# Minibinder design against a YbaK domain protein

The target is a YbaK/aminoacyl-tRNA synthetase-associated domain-containing protein from Ruminococcus.

Target sequence: MNADALLLYSYLMRQDIPFTRFCHPAYRDRTQWIQSLKKSKLEPVFPVCRVFVSTTGSFLLMLGTDAETVSPPESYAPAEPAELQQICEILHCQPHTLSPMGLLFDQEHLCRMRADSTLRQSKLLCFSPCSDTSSVLMTPEAFFQQFLPAFQHK

Starting binder sequence: SAHVANSDVPEAEAARRRKILRELAAELGGDALTPQEIEFIARLDDKDFKYVVRFLRQLVEEKRRQ

Co-folded model of the target and the binder:
């Protein structure tokens, strides 16, 4: 069992944040991940997480749909491979499991999250719990109103 | 901040918690938790530890029904 996923599920339960856990075989990429969730019959949206780095070295995670049209603030540049590896270590993720759920592990408050407002229009969101063998499903209300505020004040 | 972090747990309590975690891990398949994971969970504050145990017990019950 992945302990980081365990800690995340326990945190959500303690905070009374509604979610569904769905278990599946390990996936290697987004295409396989989406395919794995077809057995759930829930048809969630799978947000894409893009990473940027400020001139002062802080990280910005931009969460959106498949569209790559949303630009970061001018003081941010796309993360280079070494910086991507660094943020994955901070968030207890791999590149293919990179997730806002990993903000739970950002003890030094190095990461900010900006989520595209169009995600609020979806019925259900699917996130990696920093593991490729299960998925966290939650409504936009649970994500934007209950989960994310605890990490937005960095 | 809502971040999960270790706290200063007395060694006697940490030892008791590690025993609980090892027993639950054995129920789930032996290698469900690594020694490093057990040590980290054992030193969480009391509320976080209790919810981790509660969730693990739910997983054990799910496994028993399969």

All structures and outcomes here are computed predictions, untested by experiment.

## Trial 1: Val4Ile

Val4, in the binder's N-terminal loop, rests against target Leu104 and forms a backbone hydrogen bond with Gln107. With isoleucine there, the design is a better predicted binder and becomes the working design. Ile4 keeps both interactions and also reaches target Leu7, so its extra carbon probably fills more of a hydrophobic patch.

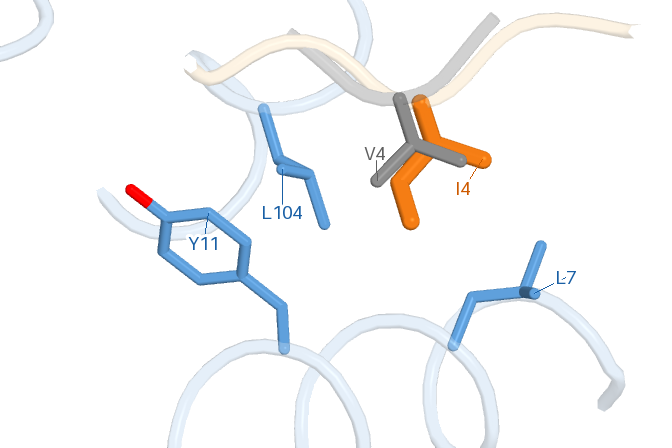
Val4Ile beside target Leu7, Tyr11 and Leu104, with the old side chain gray, the new one orange and target residues blue. Only one of the repeated predictions is pictured each time, with dashes for its possible hydrogen bonds; a bond that most other predictions lack is treated as absent in the text.

## Trial 2: Ala2Val + Leu44Phe + Val52Ala

The binder's loop residues Ala2 and Leu44 touch target Tyr11 and Phe151, and target Leu7, respectively, while Val52 in its third helix meets target Leu6. The predicted effect is negative, and the swaps are dropped. The model cannot place this variant reliably, leaving no contacts to show which swap is responsible.

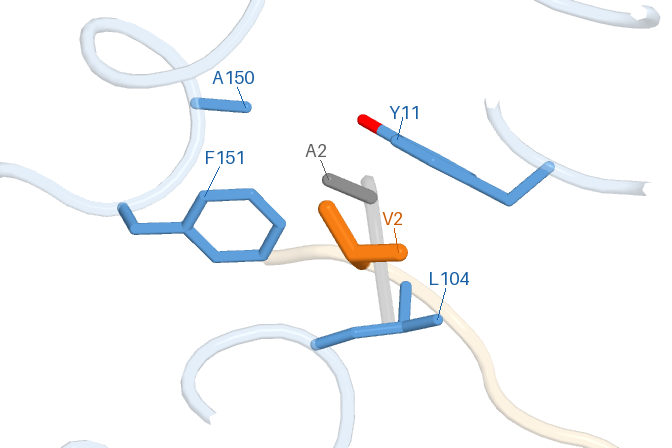
Ala2Val with target Tyr11, Leu104, Ala150 and Phe151.

## Trial 3: Ala2Ile + Leu44Ile + Leu59Arg

Binder Ala2 again starts beside target Tyr11 and Phe151, and Leu44 beside target Leu7. Leu59, in the third helix, touches target Met1. This variant is a far poorer predicted binder and is set aside. Its position on the target is uncertain, so the loss cannot be traced to any one swap.

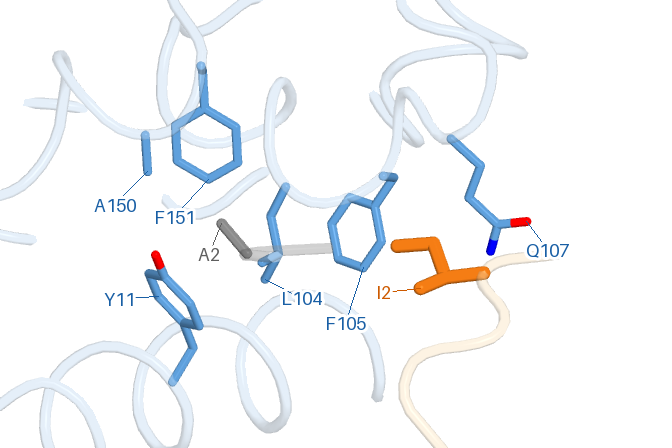
Ala2Ile laid onto the earlier design's pose, near target Tyr11, Leu104 and Phe151.

## Trial 4: Tyr51Trp

Tyr51, on the binder's third helix, lies across target Ser10, Met13 and Arg14. Predicted binding is about the same with tryptophan, so tyrosine stays. Trp51 retains Met13 and Arg14 but leaves Ser10, and binder Phe55 loses target Arg21. Either ring seems able to cover the long methionine and arginine side chains.

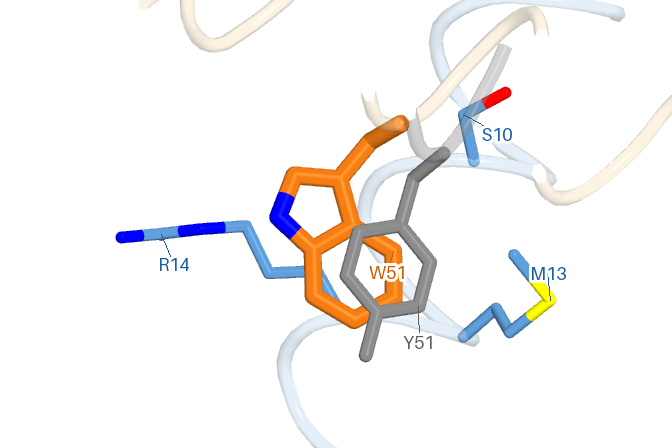
Tyr51Trp with target Ser10, Met13 and Arg14.

## Trial 5: His3Met

His3, in the binder's N-terminal loop, hydrogen bonds to the backbone of target Leu103 and Asp106 and nestles among Leu104, Asp106, Gln107, His109 and Phe151. The predicted effect of methionine is neutral, and it is not adopted. Met3 touches only Gln107 and Phe151, which suggests that the histidine's hydrogen bonds are dispensable.

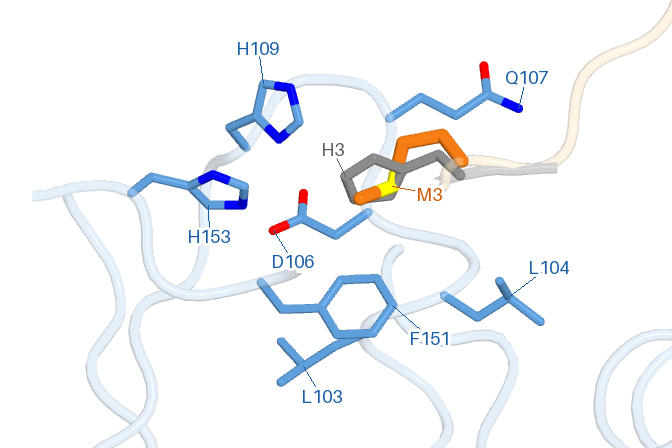
His3Met among target Leu103, Asp106, Gln107, His109 and Phe151.

## Trial 6: Ala32Ile + Tyr51Trp + Phe55Tyr

Binder Ala32, in a loop, makes a backbone hydrogen bond with target Met1. Tyr51 covers target Ser10, Met13 and Arg14, and Phe55, a helical turn further on, covers Leu6, Tyr9, Met13 and Arg21. Together the swaps are predicted neither to stabilize nor to destabilize the complex, and none is kept.

Ile32 preserves the backbone bond, and Trp51 behaves as before. Tyr55 trades target Arg21 for Ser10. Binder Glu37 gains target Asn2, but Leu56 and Leu59 leave target Met1, and Glu62 loses its salt bridge to target Arg21. These changes may offset one another.

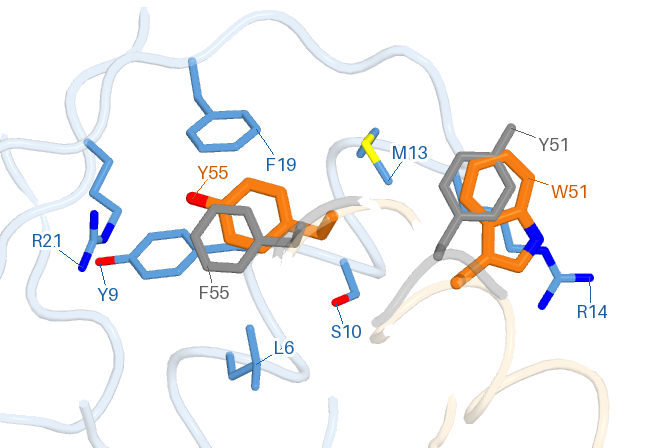
Phe55Tyr and Tyr51Trp with target Leu6, Tyr9, Ser10, Met13, Arg14 and Arg21.

## Trial 7: Ala2Ser + Asp45Pro + Asp48Asn

Binder Ala2 touches target Tyr11 and Phe151. Asp45, in a loop, only grazes target Arg14, whereas Asp48 in the third helix forms a salt bridge with it. The combination is predicted to destabilize the complex and is discarded. No dependable binding arrangement emerges. Removing negative charge near Arg14 could contribute, as could the proline or serine.

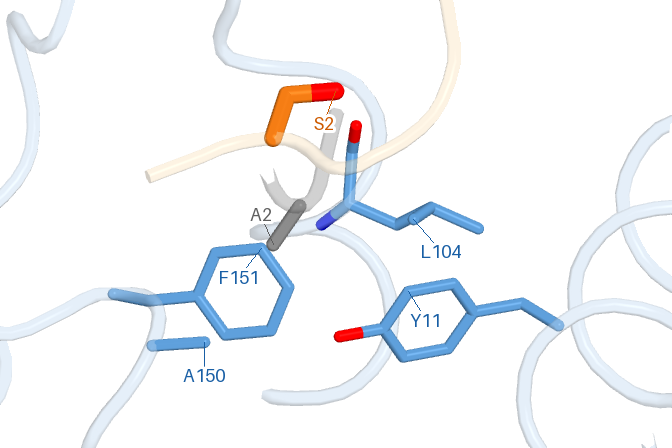
Ala2Ser laid onto the earlier design's pose, near target Tyr11, Leu104, Ala150 and Phe151.

## Trial 8: Asp48Trp

Tryptophan replaces binder Asp48, the salt-bridge partner of target Arg14. Predicted binding hardly changes, and the working design keeps aspartate. Trp48 lies against target Leu7, Tyr11 and Leu104, while contacts shift around binder His3, Ile4, Glu37 and Phe40. The new hydrophobic packing plausibly compensates for the lost charge pair.

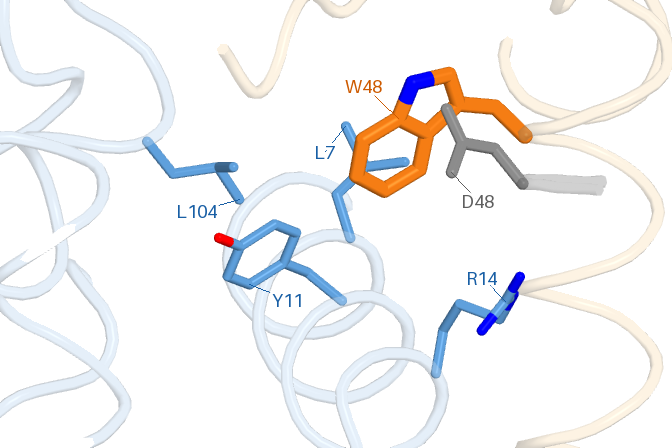
Asp48Trp with target Leu7, Tyr11, Arg14 and Leu104.

## Trial 9: Ile41Val + Arg54Lys + Phe55Tyr

Ile41, in the binder's second helix, brushes target Leu6. In the third helix, Arg54 touches target Met13, and Phe55 spans Leu6, Tyr9, Met13 and Arg21. The predicted effect is strongly negative, so nothing carries forward. Without a trustworthy placement, the contacts offer no explanation. Tyr55 was tolerated in trial 6, so it cannot simply be blamed.

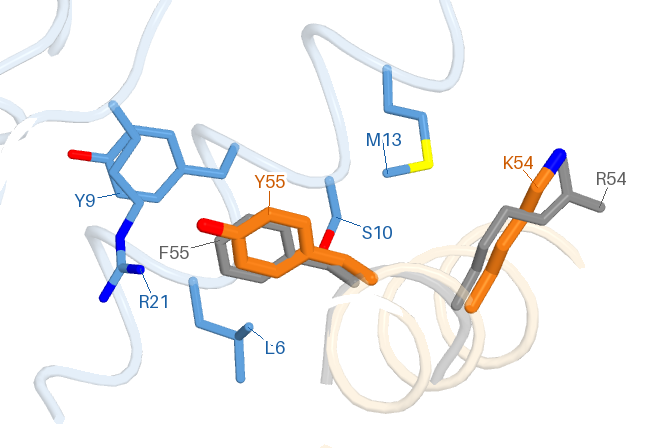
Phe55Tyr and Arg54Lys with target Leu6, Tyr9, Ser10, Met13 and Arg21.

## Trial 10: His3Phe + Val52Tyr + Gln58Glu

Binder His3 sits between the target's Leu103–His109 stretch and Phe151. On the third helix, Val52 touches target Leu6 and Gln58 touches target Met13. The result is a much poorer predicted binder, which is rejected. The model finds no convincing fit. A bulky tyrosine might crowd Leu6, but that swap is not isolated.

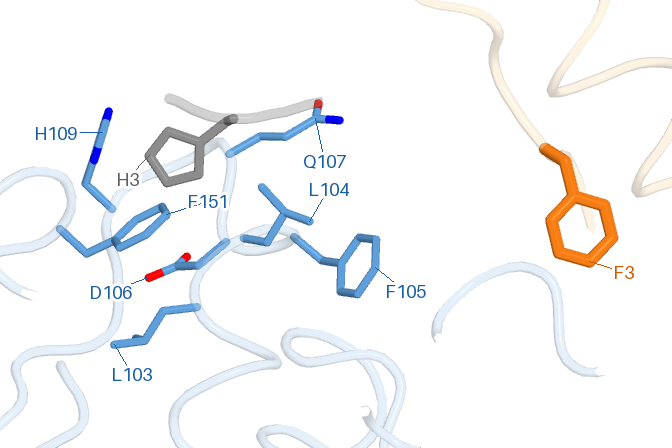
His3Phe laid onto the earlier design's pose, near target Leu103, Leu104, Asp106, Gln107, His109 and Phe151.

## Trial 11: Phe40Met

Phe40, on the binder's second helix, leans on target Leu7. The swap has essentially no predicted effect and is not retained. Met40 makes the same contact, suggesting that the aromatic ring offers nothing special here.

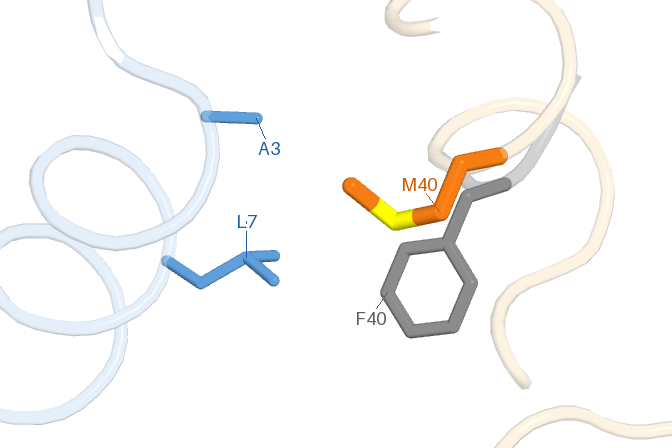
Phe40Met beside target Ala3 and Leu7.

## Trial 12: Lys47Met + Tyr51Trp + Arg54Lys

All of these positions lie on the binder's third helix. Lys47 presses against the like-charged target Arg14, Tyr51 covers target Ser10, Met13 and Arg14, and Arg54 touches Met13. The set is predicted to stabilize the complex and enters the working design.

Met47 still touches target Arg14, Trp51 covers Met13 and Arg14, and Lys54 stays on Met13. Binder Phe55 gains target Ser10, while both it and Glu62 lose target Arg21. Tyr51Trp alone was neutral, so relief of repulsion at position 47 is a plausible explanation, though the swaps may act together.

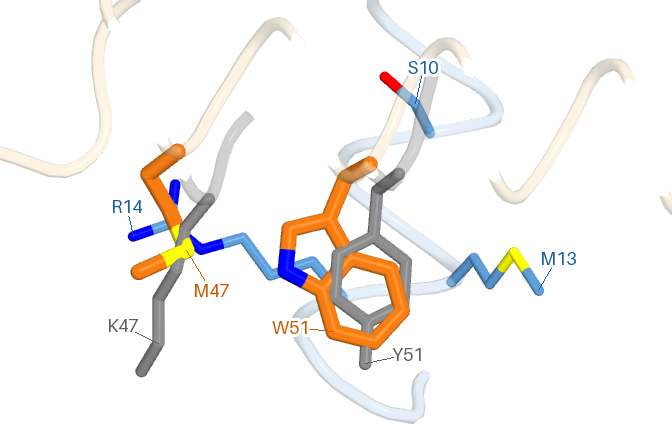
Tyr51Trp and Lys47Met with target Ser10, Met13 and Arg14.

## Trial 13: Phe40Arg

Binder Phe40, still resting on target Leu7, now becomes arginine. The predicted effect is positive, and the swap is kept. Arg40 gives up Leu7 for a salt bridge with target Asp4 and a hydrogen bond to His92. Binder Ile4 also gains target Phe105, and Glu62 recovers its bridge to target Arg21. Arginine probably succeeds by engaging polar partners that phenylalanine and methionine cannot pair with.

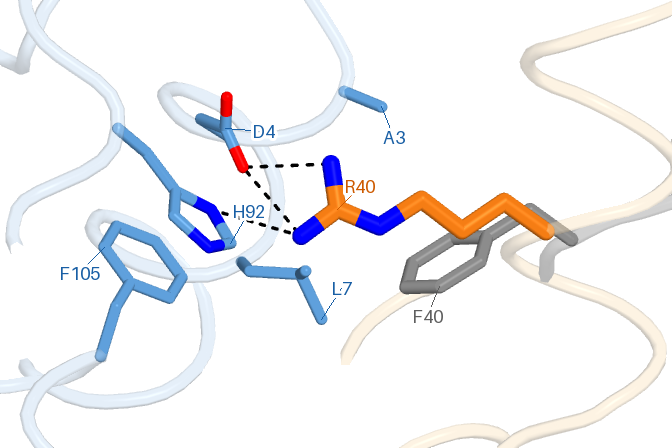
Phe40Arg with target Ala3, Asp4, Leu7, His92 and Phe105.

## Trial 14: His3Tyr

Binder His3 still hydrogen bonds to the backbone of target Leu103 and Asp106 and touches the surrounding residues, including Phe151. The tyrosine variant is about as good a predicted binder, and histidine remains. Tyr3 merely skims target Leu104 and Gln107, while binder Val52 picks up target Leu6. As with methionine, losing the histidine's contacts appears to cost little.

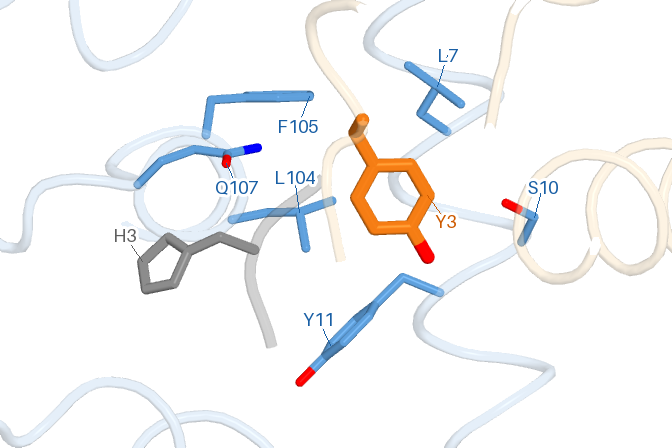
His3Tyr with the old binder laid onto the new pose, near target Leu7, Tyr11, Leu104, Phe105 and Gln107.

## Trial 15: His3Tyr + Leu44Val + Gln58Lys

Binder His3 has the same contacts around target Leu103–His109 and Phe151. Leu44 touches target Leu7, and Gln58 now barely reaches target Met13. These swaps give a better predicted binder, the new working design.

This time Tyr3 settles against target Leu103, Asp106, His109, Phe151 and His153, with a hydrogen bond to His153. Val44 keeps Leu7, and Lys58 remains peripheral. Binder Ala5 and Ile41 gain target Gln107 and Ala3, respectively, while Leu59 loses target Met1 and Glu62 loses target Arg21. The better-seated tyrosine may help, but it was neutral alone, so the gain belongs to the combination.

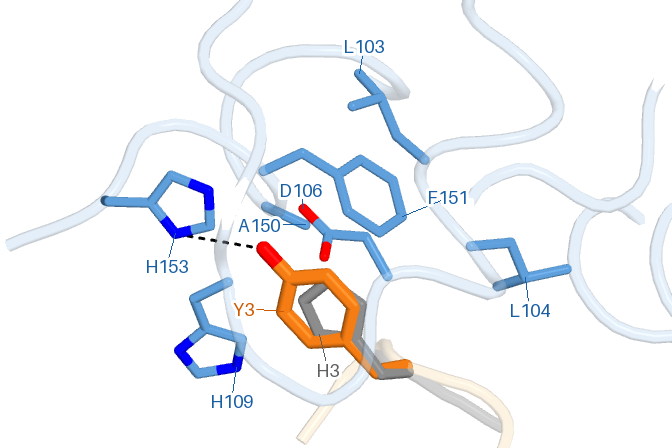
His3Tyr with target Leu103, Asp106, His109, Phe151 and His153.

## Trial 16: Ala2Met

Binder Ala2 lies against target Tyr11 and Phe151. Lengthening it leaves the predicted stability of the complex about level, so alanine stays. Met2 keeps Tyr11 and exchanges Phe151 for Ala150. There seems to be room here for a larger, flexible side chain, but no benefit from it.

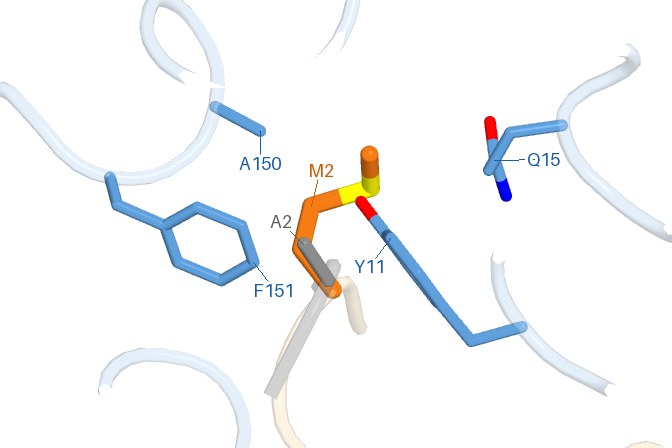
Ala2Met with target Tyr11, Gln15, Ala150 and Phe151.

## Trial 17: Ala5Gly + Ala25Leu + Ile41Val

Binder Ala5, in the N-terminal loop, touches target Gln107. Ala25, in the first helix, has no lasting target contact, and Ile41 meets target Ala3 and Leu6. The swaps are predicted to stabilize the complex and are adopted.

Gly5 only grazes Gln107, Leu25 makes no steady contact either, and Val41 keeps just Ala3. Binder Tyr3 gains target Gln107, Leu33 gains target Asn2, and Glu37 hydrogen bonds to the backbone of target Ala3, while Ala32 loses its bond to target Met1. The swapped residues gain no contacts themselves, so any benefit is probably indirect.

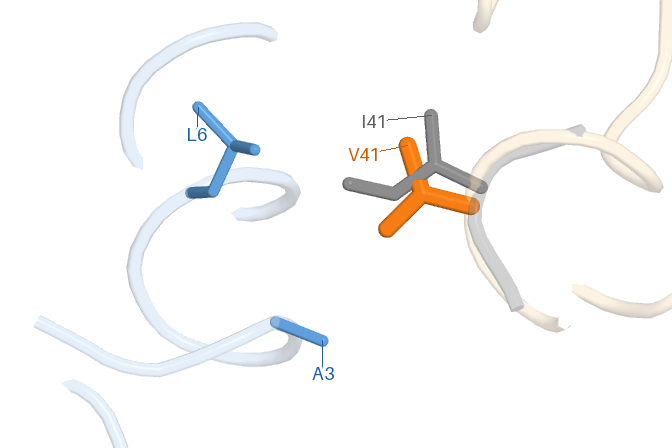
Ile41Val beside target Ala3 and Leu6.

## The resulting design

The best design comes from trial 17 and carries His3Tyr + Val4Ile + Ala5Gly + Ala25Leu + Phe40Arg + Ile41Val + Leu44Val + Lys47Met + Tyr51Trp + Arg54Lys + Gln58Lys. It is a far better predicted binder than the starting design, with a confidently modelled interface.

Final sequence: SAYIGNSDVPEAEAARRRKILRELLAELGGDALTPQEIERVARVDDMDFKWVVKFLRKLVEEKRRQ

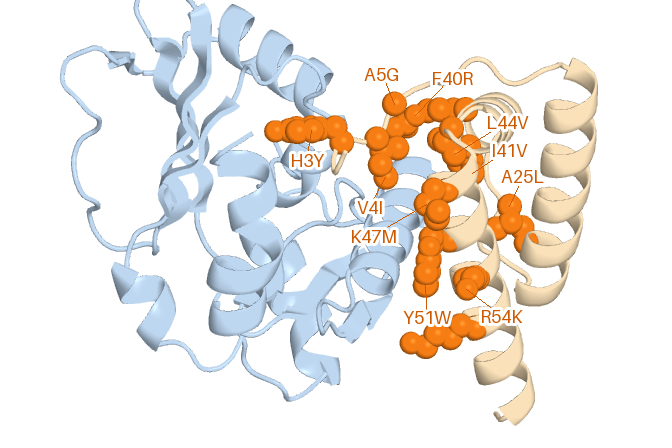
The whole final complex, with the target pale blue, the binder pale orange and the side chains that differ from the start as orange spheres.

## What this target wants from a binder

The predictions favor covering the target's N-terminal helix while a binder loop reaches the region around Leu104 and Phe151. The clearest gains come from isoleucine at binder position 4, against target Leu7, Leu104 and Phe105, and arginine at position 40, paired with target Asp4 and His92. Alanine suffices at position 2, and position 3 accepts histidine, methionine or tyrosine.

Along the target helix, the favored design uses aromatic rings at binder positions 51 and 55 over target Met13 and its neighbors, with Val52 and Leu56 against target Leu6. Binder Leu33, Glu37 and Val41 hold the start of that helix around Ala3. Near target Arg14, the predictions support an uncharged side chain at binder position 47 and aspartate at 48, although tryptophan at 48 does about as well by packing elsewhere.

A positive charge at binder position 47 is probably best avoided, and extra bulk alone brings no predicted gain at positions 2, 48 or 51. Replacing binder Val52 with alanine or tyrosine, or Leu59 with arginine, also calls for caution, though these swaps appear only in poorer combinations and their individual effects are unknown.